Fitting a minibinder to a DUF2203 family protein

How does a small helical protein grip a surface where greasy and charged side chains sit side by side? This site, on a DUF2203 family protein from Actinomycetota, mixes exposed aromatic rings with acids and arginines, so a binder must cover the rings while accommodating the charges. Every structure and binding outcome here is a computer prediction, not a measurement.

Target sequence: MDSDPVDRYFSVEQARAALPDIVEQAERLIDLRWRLADAQFDLQHAEAPDSSVPEAKALEARVHDIVEGFTQQGLQVKGVAPLLLDFPAQVEGREGLLCWLEREPDLAYWHPVELGFMGRRPIPD

Starting binder, 67 residues: SDEKEKFLSLFKKQVDAQIKLMIAAWQGKENPSLRKEYEEALEEFYRVAEESGFTKEMIENVKRLLS

The two are predicted to dock like this:
């Protein structure tokens, strides 16, 4: 998903201030992820009602809307099962990404843009 | 149903195993046992999903739809 040319950078303080709302939306996305899997399972079985297709499509749309919301806020969504969110930032004078993986209790790690999740290191505080 | 519960349980297990593997790999603590756990969980998930009528494309759309 490509972002608008007015992409923003977060300071660490801005990203951490935004995190409670981001986590709330992430938890909603994760719940919808499971509900979508449930609905898609029903679609593959003989007892599925005709309403199962519209239901699955509505769940897909809700998931997409949350992902778009992350992108509109300037985040990069690197995956959704598991959910991995990156906040563009300048860290130690470098282009970097503050990195949050689902279930992490806070925003504690970043990596240089050229390194991925595997290059994560503690945010300097 | 039992089949739906198994499907959902395996999906969750696969995601959990992937999280563990990602963290272990990043921390330099990845080992063959964790990688095998992830690969077996993913393989079992795909097998059960296919038996339940999912195509490989549909499974990938569930995982990719969200990225």
């Amino acid at each position: 998903m490509d972002s608008d040319p007015v992409d923003r950078y977060f300071s660490v303080e801005q990203a951490r201030a935004a995190l409670p709302d981001i986590v709330e939306q992430a938890e909603r996305l994760i719940d919808l992820r499971w509900r979508l899997a449930d609905a898609q399972f029903d679609l593959q079985h003989a007892e599925a009602p005709d309403s199962s297709v519209p239901e699955a499509k509505a769940l897909e749309a809700r998931v997409h809307d949350i992902v778009e919301g992350f992108t509109q806020q300037g985040l990069q969504v690197k995956g959704v099962a598991p959910l991995l969110l990156d906040f563009p930032a300048q860290v130690e004078g470098r282009e970097g990404l503050l990195c949050w993986l689902e279930r992490e209790p806070d925003l504690a790690y970043w990596h240089p843009v050229e390194l991925g999740f595997m290059g994560r290191r503690p945010i300097p505080d | 149903s039992d089949e739906k519960e198994k499907f959902l349980s395996l999906f969750k297990k696969q995601v959990d195993a992937q999280i563990k593997l990602m963290i272990a790999a990043w921390q330099g603590k990845e080992n063959p046992s964790l990688r095998k756990e992830y690969e077996e969980a993913l393989e079992e998930f795909y097998r059960v999903a296919e038996e339940s009528g999912f195509t490989k494309e549909m499974i990938e759309n569930v995982k990719r739809l969200l990225s």

The binder's first helix runs from the target's Phe41 past Trp34 and Pro82 toward Phe117. Each candidate mutates the baseline, the best binder so far, and replaces it only if predicted to be better.

Would swapping the baseline for L8H+D16S+Q18F improve predicted binding? No, it is a large setback. His8 gains a hydrogen bond to the target's Asp38 but leaves Ala37, Ser16 gives up a salt bridge to the target's Arg103, and Phe18 keeps the contact with target Pro82. The binder's Lys4 also loses a salt bridge. No single mutation can be blamed.

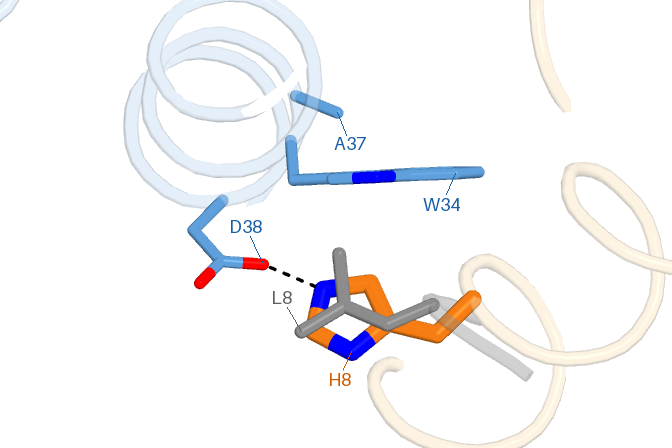
L8H beside the target's Trp34, Ala37 and Asp38, with the old side chain gray, the new one orange and target residues blue. Each close-up shows one of several predicted models, with close polar atoms joined by dashes; only those that persist from model to model count as bonds in the text.

Does modelled binding survive K4E intact? No, it weakens sharply. The binder's Lys4 lies against the target's Phe41 and forms salt bridges with Asp38 and Asp42. Glutamate holds none of these contacts and the pose shifts, probably because the two acids repel it.

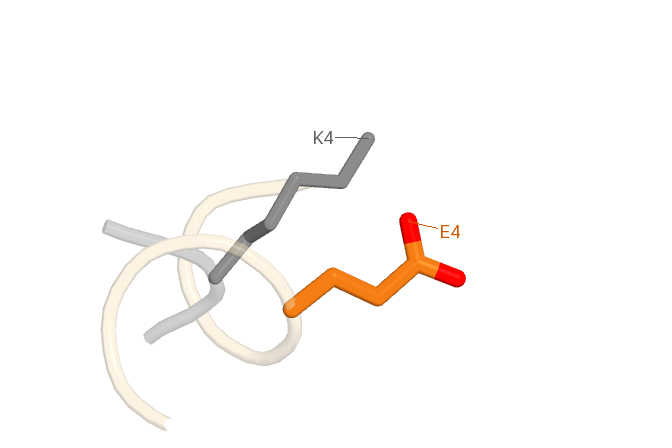
K4E, with the old binder laid onto the new pose and no target residue close enough to draw.

Is L65Y predicted to bind more tightly or more loosely? Neither. Leu65, in the binder's tail, only grazes the target's Leu36, and tyrosine finds no lasting partner, so little is lost or gained.

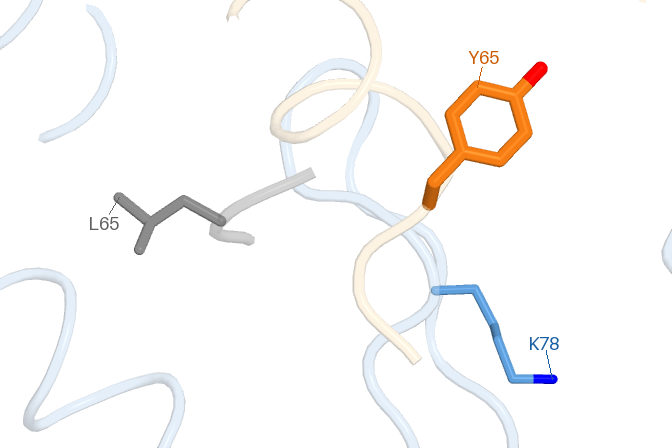
L65Y near the target's Lys78, with the old binder laid onto the new pose.

Is F11Y likely to make the binder stickier? No, predicted binding is about the same. Tyrosine keeps the first helix against the target's Trp34 and Ala37 and adds Arg33 and Ala81. The hydroxyl seems to fit, but the extra contacts bring no evident reward.

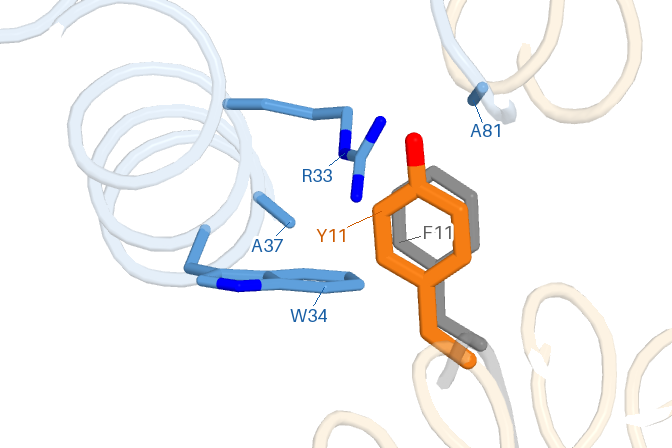
F11Y with the target's Arg33, Trp34, Ala37 and Ala81.

What is the expected outcome of E3I+W26Q+M58Q? Probably unchanged binding. Ile3 settles on the target's Phe41, while Gln58 draws back from Gln44. In the binder's first loop, Gln26 trades tryptophan's packing on target Phe117 and Met118 for hydrogen bonds to Glu104 and Arg120. Gains and losses may cancel.

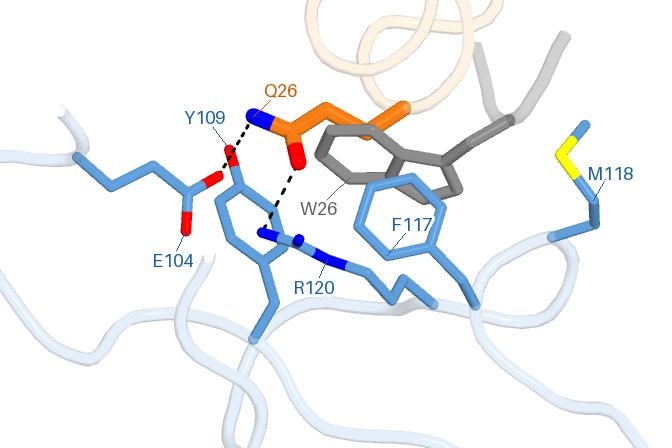
W26Q with the target's Glu104, Tyr109, Phe117, Met118 and Arg120.

What affinity change is expected for L8V+I19M+W26F? None to speak of. The shorter Val8 holds the target's Asp38 but not Ala37, and Met19 adds target Leu101. Phe26 keeps tryptophan's packing partners but cannot hydrogen-bond to the target's Arg120 backbone, suggesting that this bond is dispensable.

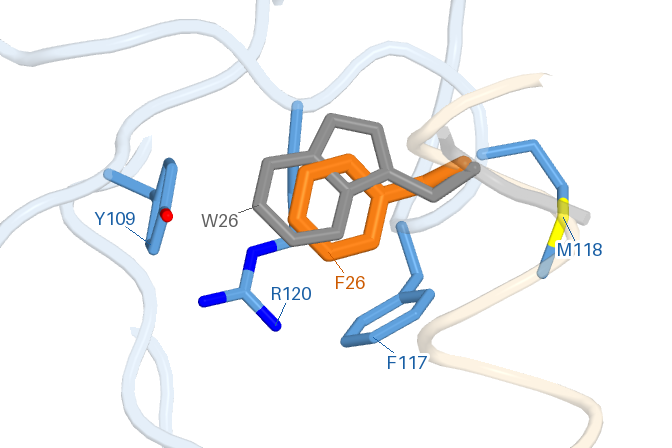
W26F with the target's Tyr109, Phe117, Met118 and Arg120.

Would E3D+K12M+I19L improve on the baseline? No, the prediction is a setback. Asp3 stays peripheral, Met12 lies on the target's Trp34 as lysine does, and Leu19 exchanges target Glu102 for Leu101. The binder's Val15 also loses Trp34. These modest changes do not clearly explain the decline.

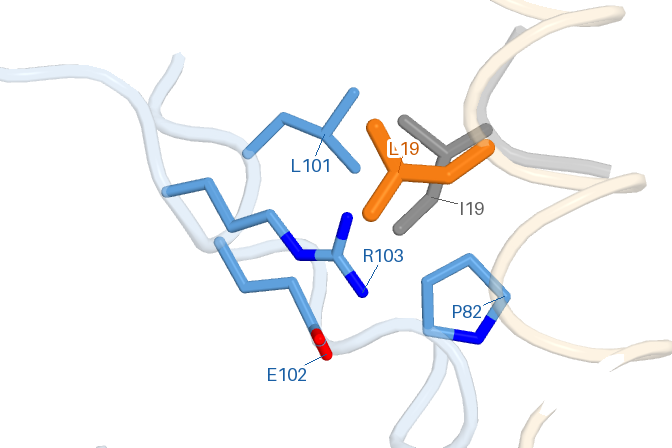
I19L with the target's Pro82, Leu101, Glu102 and Arg103.

Does binding come through F7Y+F11N+K63M intact? Yes, in the model it does. Tyr7 and Asn11 both let go of the target's Ala37 but keep Phe41 and Trp34, respectively, while Met63 rests on target Ala81. A ring at binder position 11 appears optional, at least in this combination.

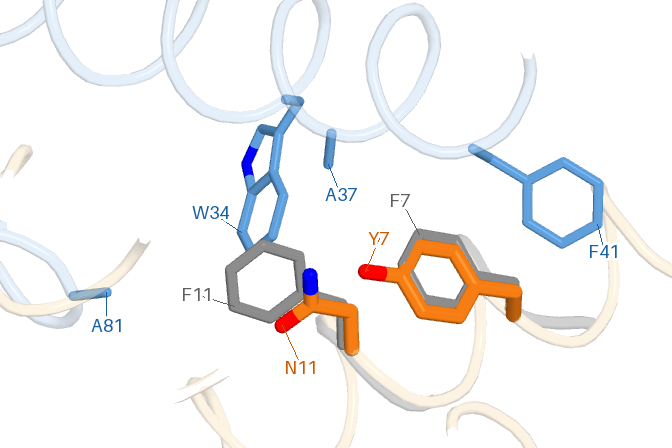
F11N and F7Y with the target's Trp34, Ala37, Phe41 and Ala81.

Is L8Y a tighter or a looser binder in the model? Looser. The binder's Leu8 nestles against the target's Ala37 and Asp38, whereas tyrosine leaves both for Trp34. A rigid ring may fit this spot between helices less well than an aliphatic chain.

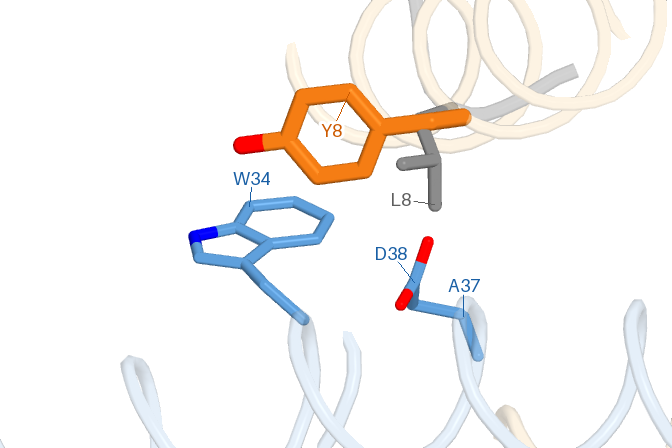
L8Y with the target's Trp34, Ala37 and Asp38.

Is K63F likely to make the binder stickier? Yes, it is predicted to. Lys63, on the binder's third helix, only brushes the target's Val80 and Ala81. Phenylalanine instead lies against Ala37 and Gln40 on the target's helix, plausibly burying more nonpolar surface, although binder Met58 loses its contact. K63F enters the baseline.

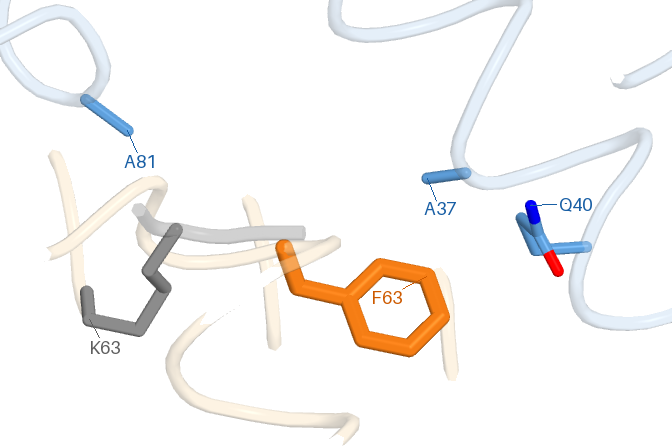
K63F with the target's Ala37, Gln40 and Ala81.

What is the expected outcome of A25L+W26K+S52N? Probably improved binding. Where alanine reaches only the target's Met118, Leu25 also covers Phe117 and Arg120, perhaps standing in for tryptophan, since Lys26 has no stable contact. The binder's Gly28 gains a backbone hydrogen bond to Met118. On the second helix, Asn52 keeps target Phe41 and adds a hydrogen bond to His45. All three mutations share the credit and carry forward.

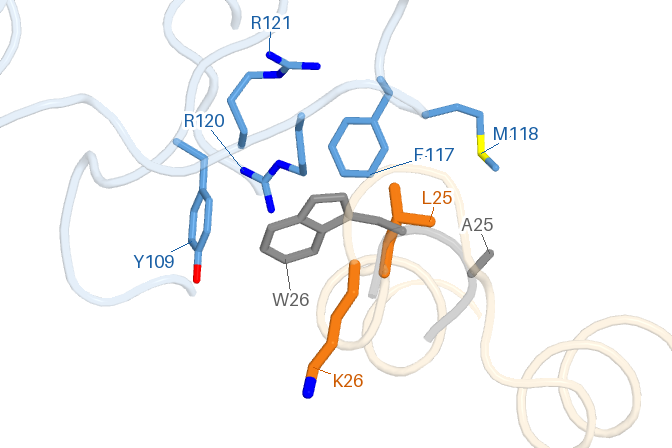
W26K and A25L with the target's Tyr109, Phe117, Met118, Arg120 and Arg121.

What affinity change is expected for L25A+G28F+Y46N? A large decrease. Ala25 retains only the target's Met118, Phe28 loses glycine's backbone bond to it, and the pose shifts. Binder position 46 has no steady contact either way. The loop may suffer from having neither Leu25 nor Trp26, or from losing glycine's flexibility, but the causes cannot be separated.

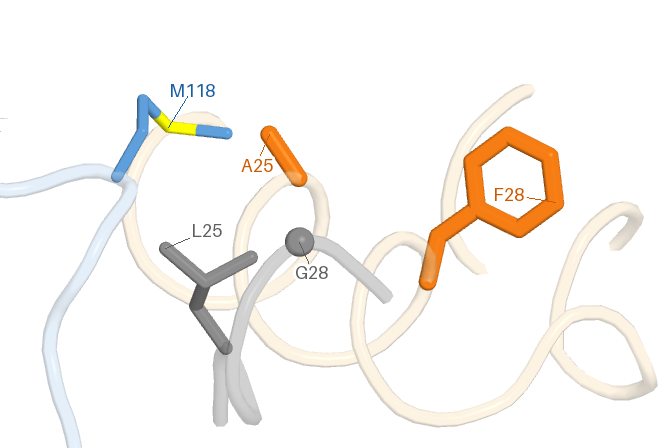
L25A and G28F near the target's Met118, with the old binder laid onto the new pose.

Would moving to V15M+D16A+F63S be an improvement? No, a setback is predicted. Met15 adds the target's Arg33, but Ala16 drops the salt bridge to Arg103, and Ser63 vacates target Leu36, Ala37 and Gln40. Both candidates that remove the binder's Asp16 do worse, though neither isolates it.

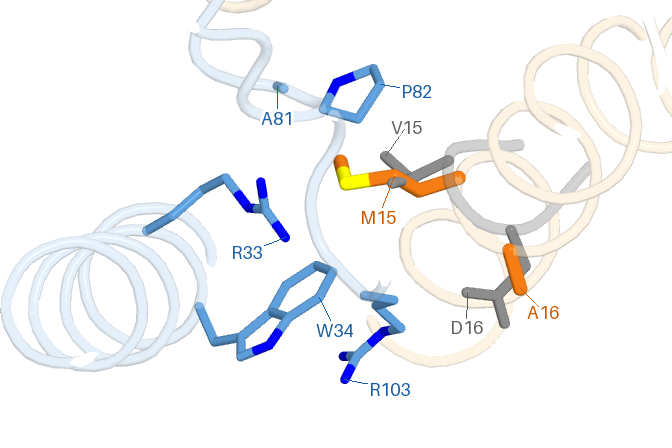
V15M and D16A with the target's Arg33, Trp34, Ala81, Pro82 and Arg103.

Does modelled binding survive L8M+M22K+F63I? Yes, intact. The flexible Met8 keeps the target's Ala37 and Asp38 and adds Trp34, while Lys22 still lies along target Leu101 and Phe117. Ile63 gives up phenylalanine's patch, a loss perhaps offset by new contacts from the binder's Met8, Met58 and Leu65.

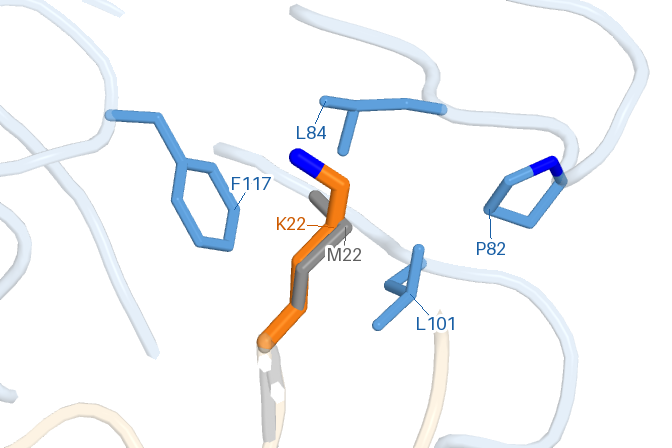
M22K with the target's Pro82, Leu84, Leu101 and Phe117.

Does Q27R+G53L+V62D bind more tightly or more loosely? Neither, as predicted affinity roughly matches the baseline. Binder position 27 contributes little before or after. Leu53 preserves a hydrogen bond to the target's Gln44, which uses the binder's backbone, and Asp62 keeps target Gln40 while releasing Leu36.

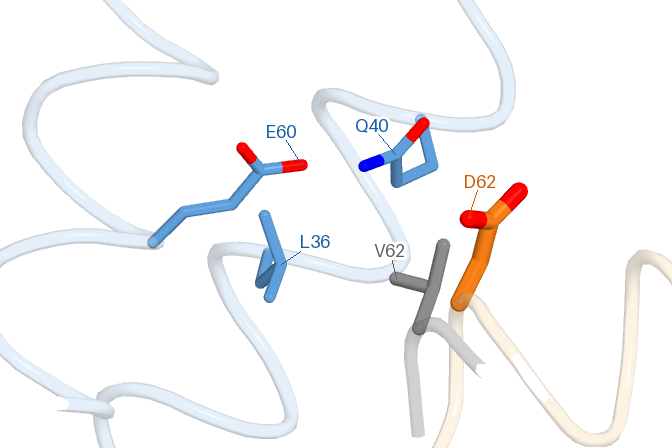
V62D with the target's Leu36, Gln40 and Glu60.

Is E30Y likely to add stickiness? No, the prediction hardly moves. Tyrosine rests on the target's Met118 as glutamate does. The binder's Gly28 loses its backbone bond without an overall penalty, so that bond does not look essential.

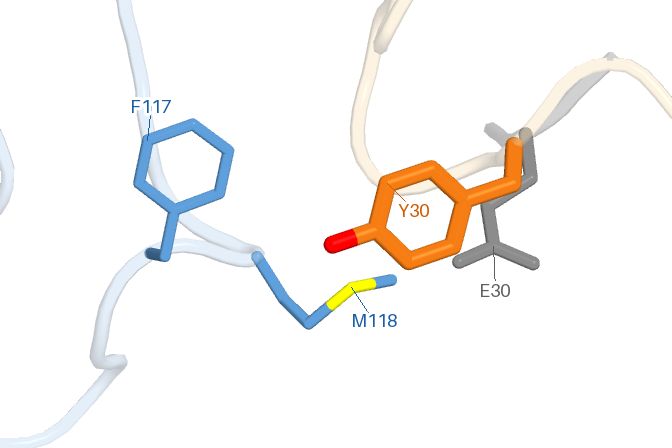
E30Y with the target's Phe117 and Met118.

What is the expected result of V15L+N52T+L65M? Probably unchanged binding. Leu15 loses the target's Trp34, and Thr52 still touches Phe41 and His45 but without the hydrogen bond. Met65 gains target Arg33, Val80 and Ala81, which may compensate.

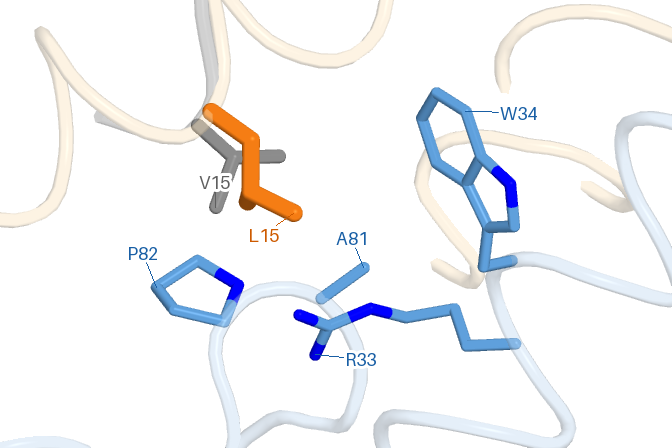
V15L with the target's Arg33, Trp34, Ala81 and Pro82.

What affinity change is expected for I23T? Next to none. Ile23, late in the binder's first helix, only skims the target's Leu101 and Glu104, so a small polar replacement sacrifices little. The adjoining loop trades some contacts to no net effect.

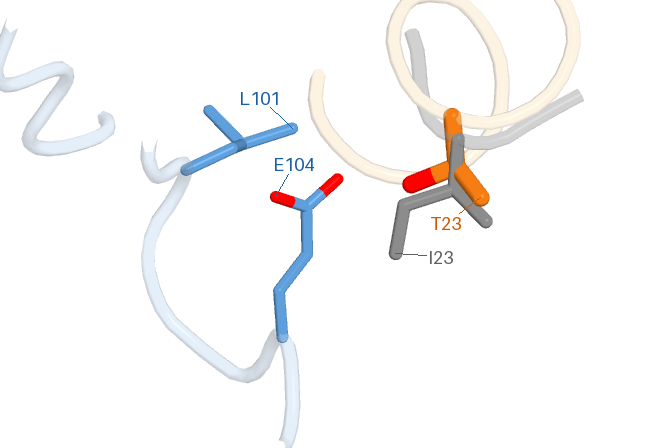
I23T with the target's Leu101 and Glu104.

The best design carries A25L+W26K+S52N+K63F. It is predicted to bind better than the starting binder, with a confidently modelled interface.

Final binder: SDEKEKFLSLFKKQVDAQIKLMIALKQGKENPSLRKEYEEALEEFYRVAEENGFTKEMIENVFRLLS

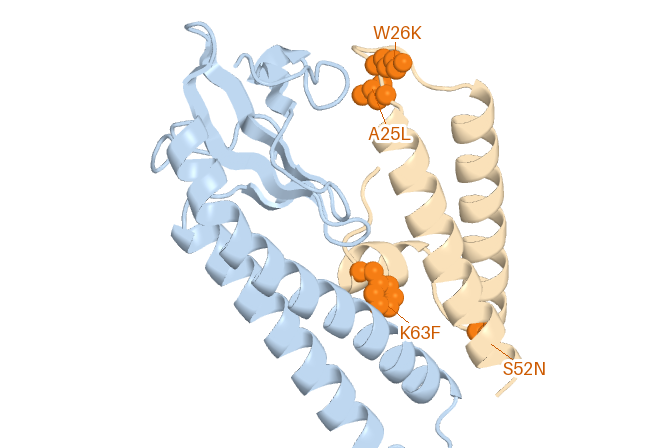
The final complex, with the target pale blue, the binder pale orange and side chains that differ from the start as orange spheres.

So what does this target want? The predictions favor a positive charge at binder position 4, facing the target's Asp38 and Asp42, and an aliphatic side chain at position 8. Largely nonpolar residues at 7, 11, 15, 19 and 22 cover the target's Phe41, Trp34, Pro82 and Leu101, with some tolerance for substitution. Phenylalanine at binder position 63, against target Ala37 and Gln40, is the one gain traced to a single mutation.

On evidence from combined mutations, the predictions also favor an acid at binder position 16 facing target Arg103, leucine at 25 over target Phe117 and Met118, and asparagine at 52 beside target His45. They argue against an acid at binder position 4, a ring at 8, and shrinking 25 while putting bulk at 28. Tyrosine at 11, 30 or 65 offers no predicted gain.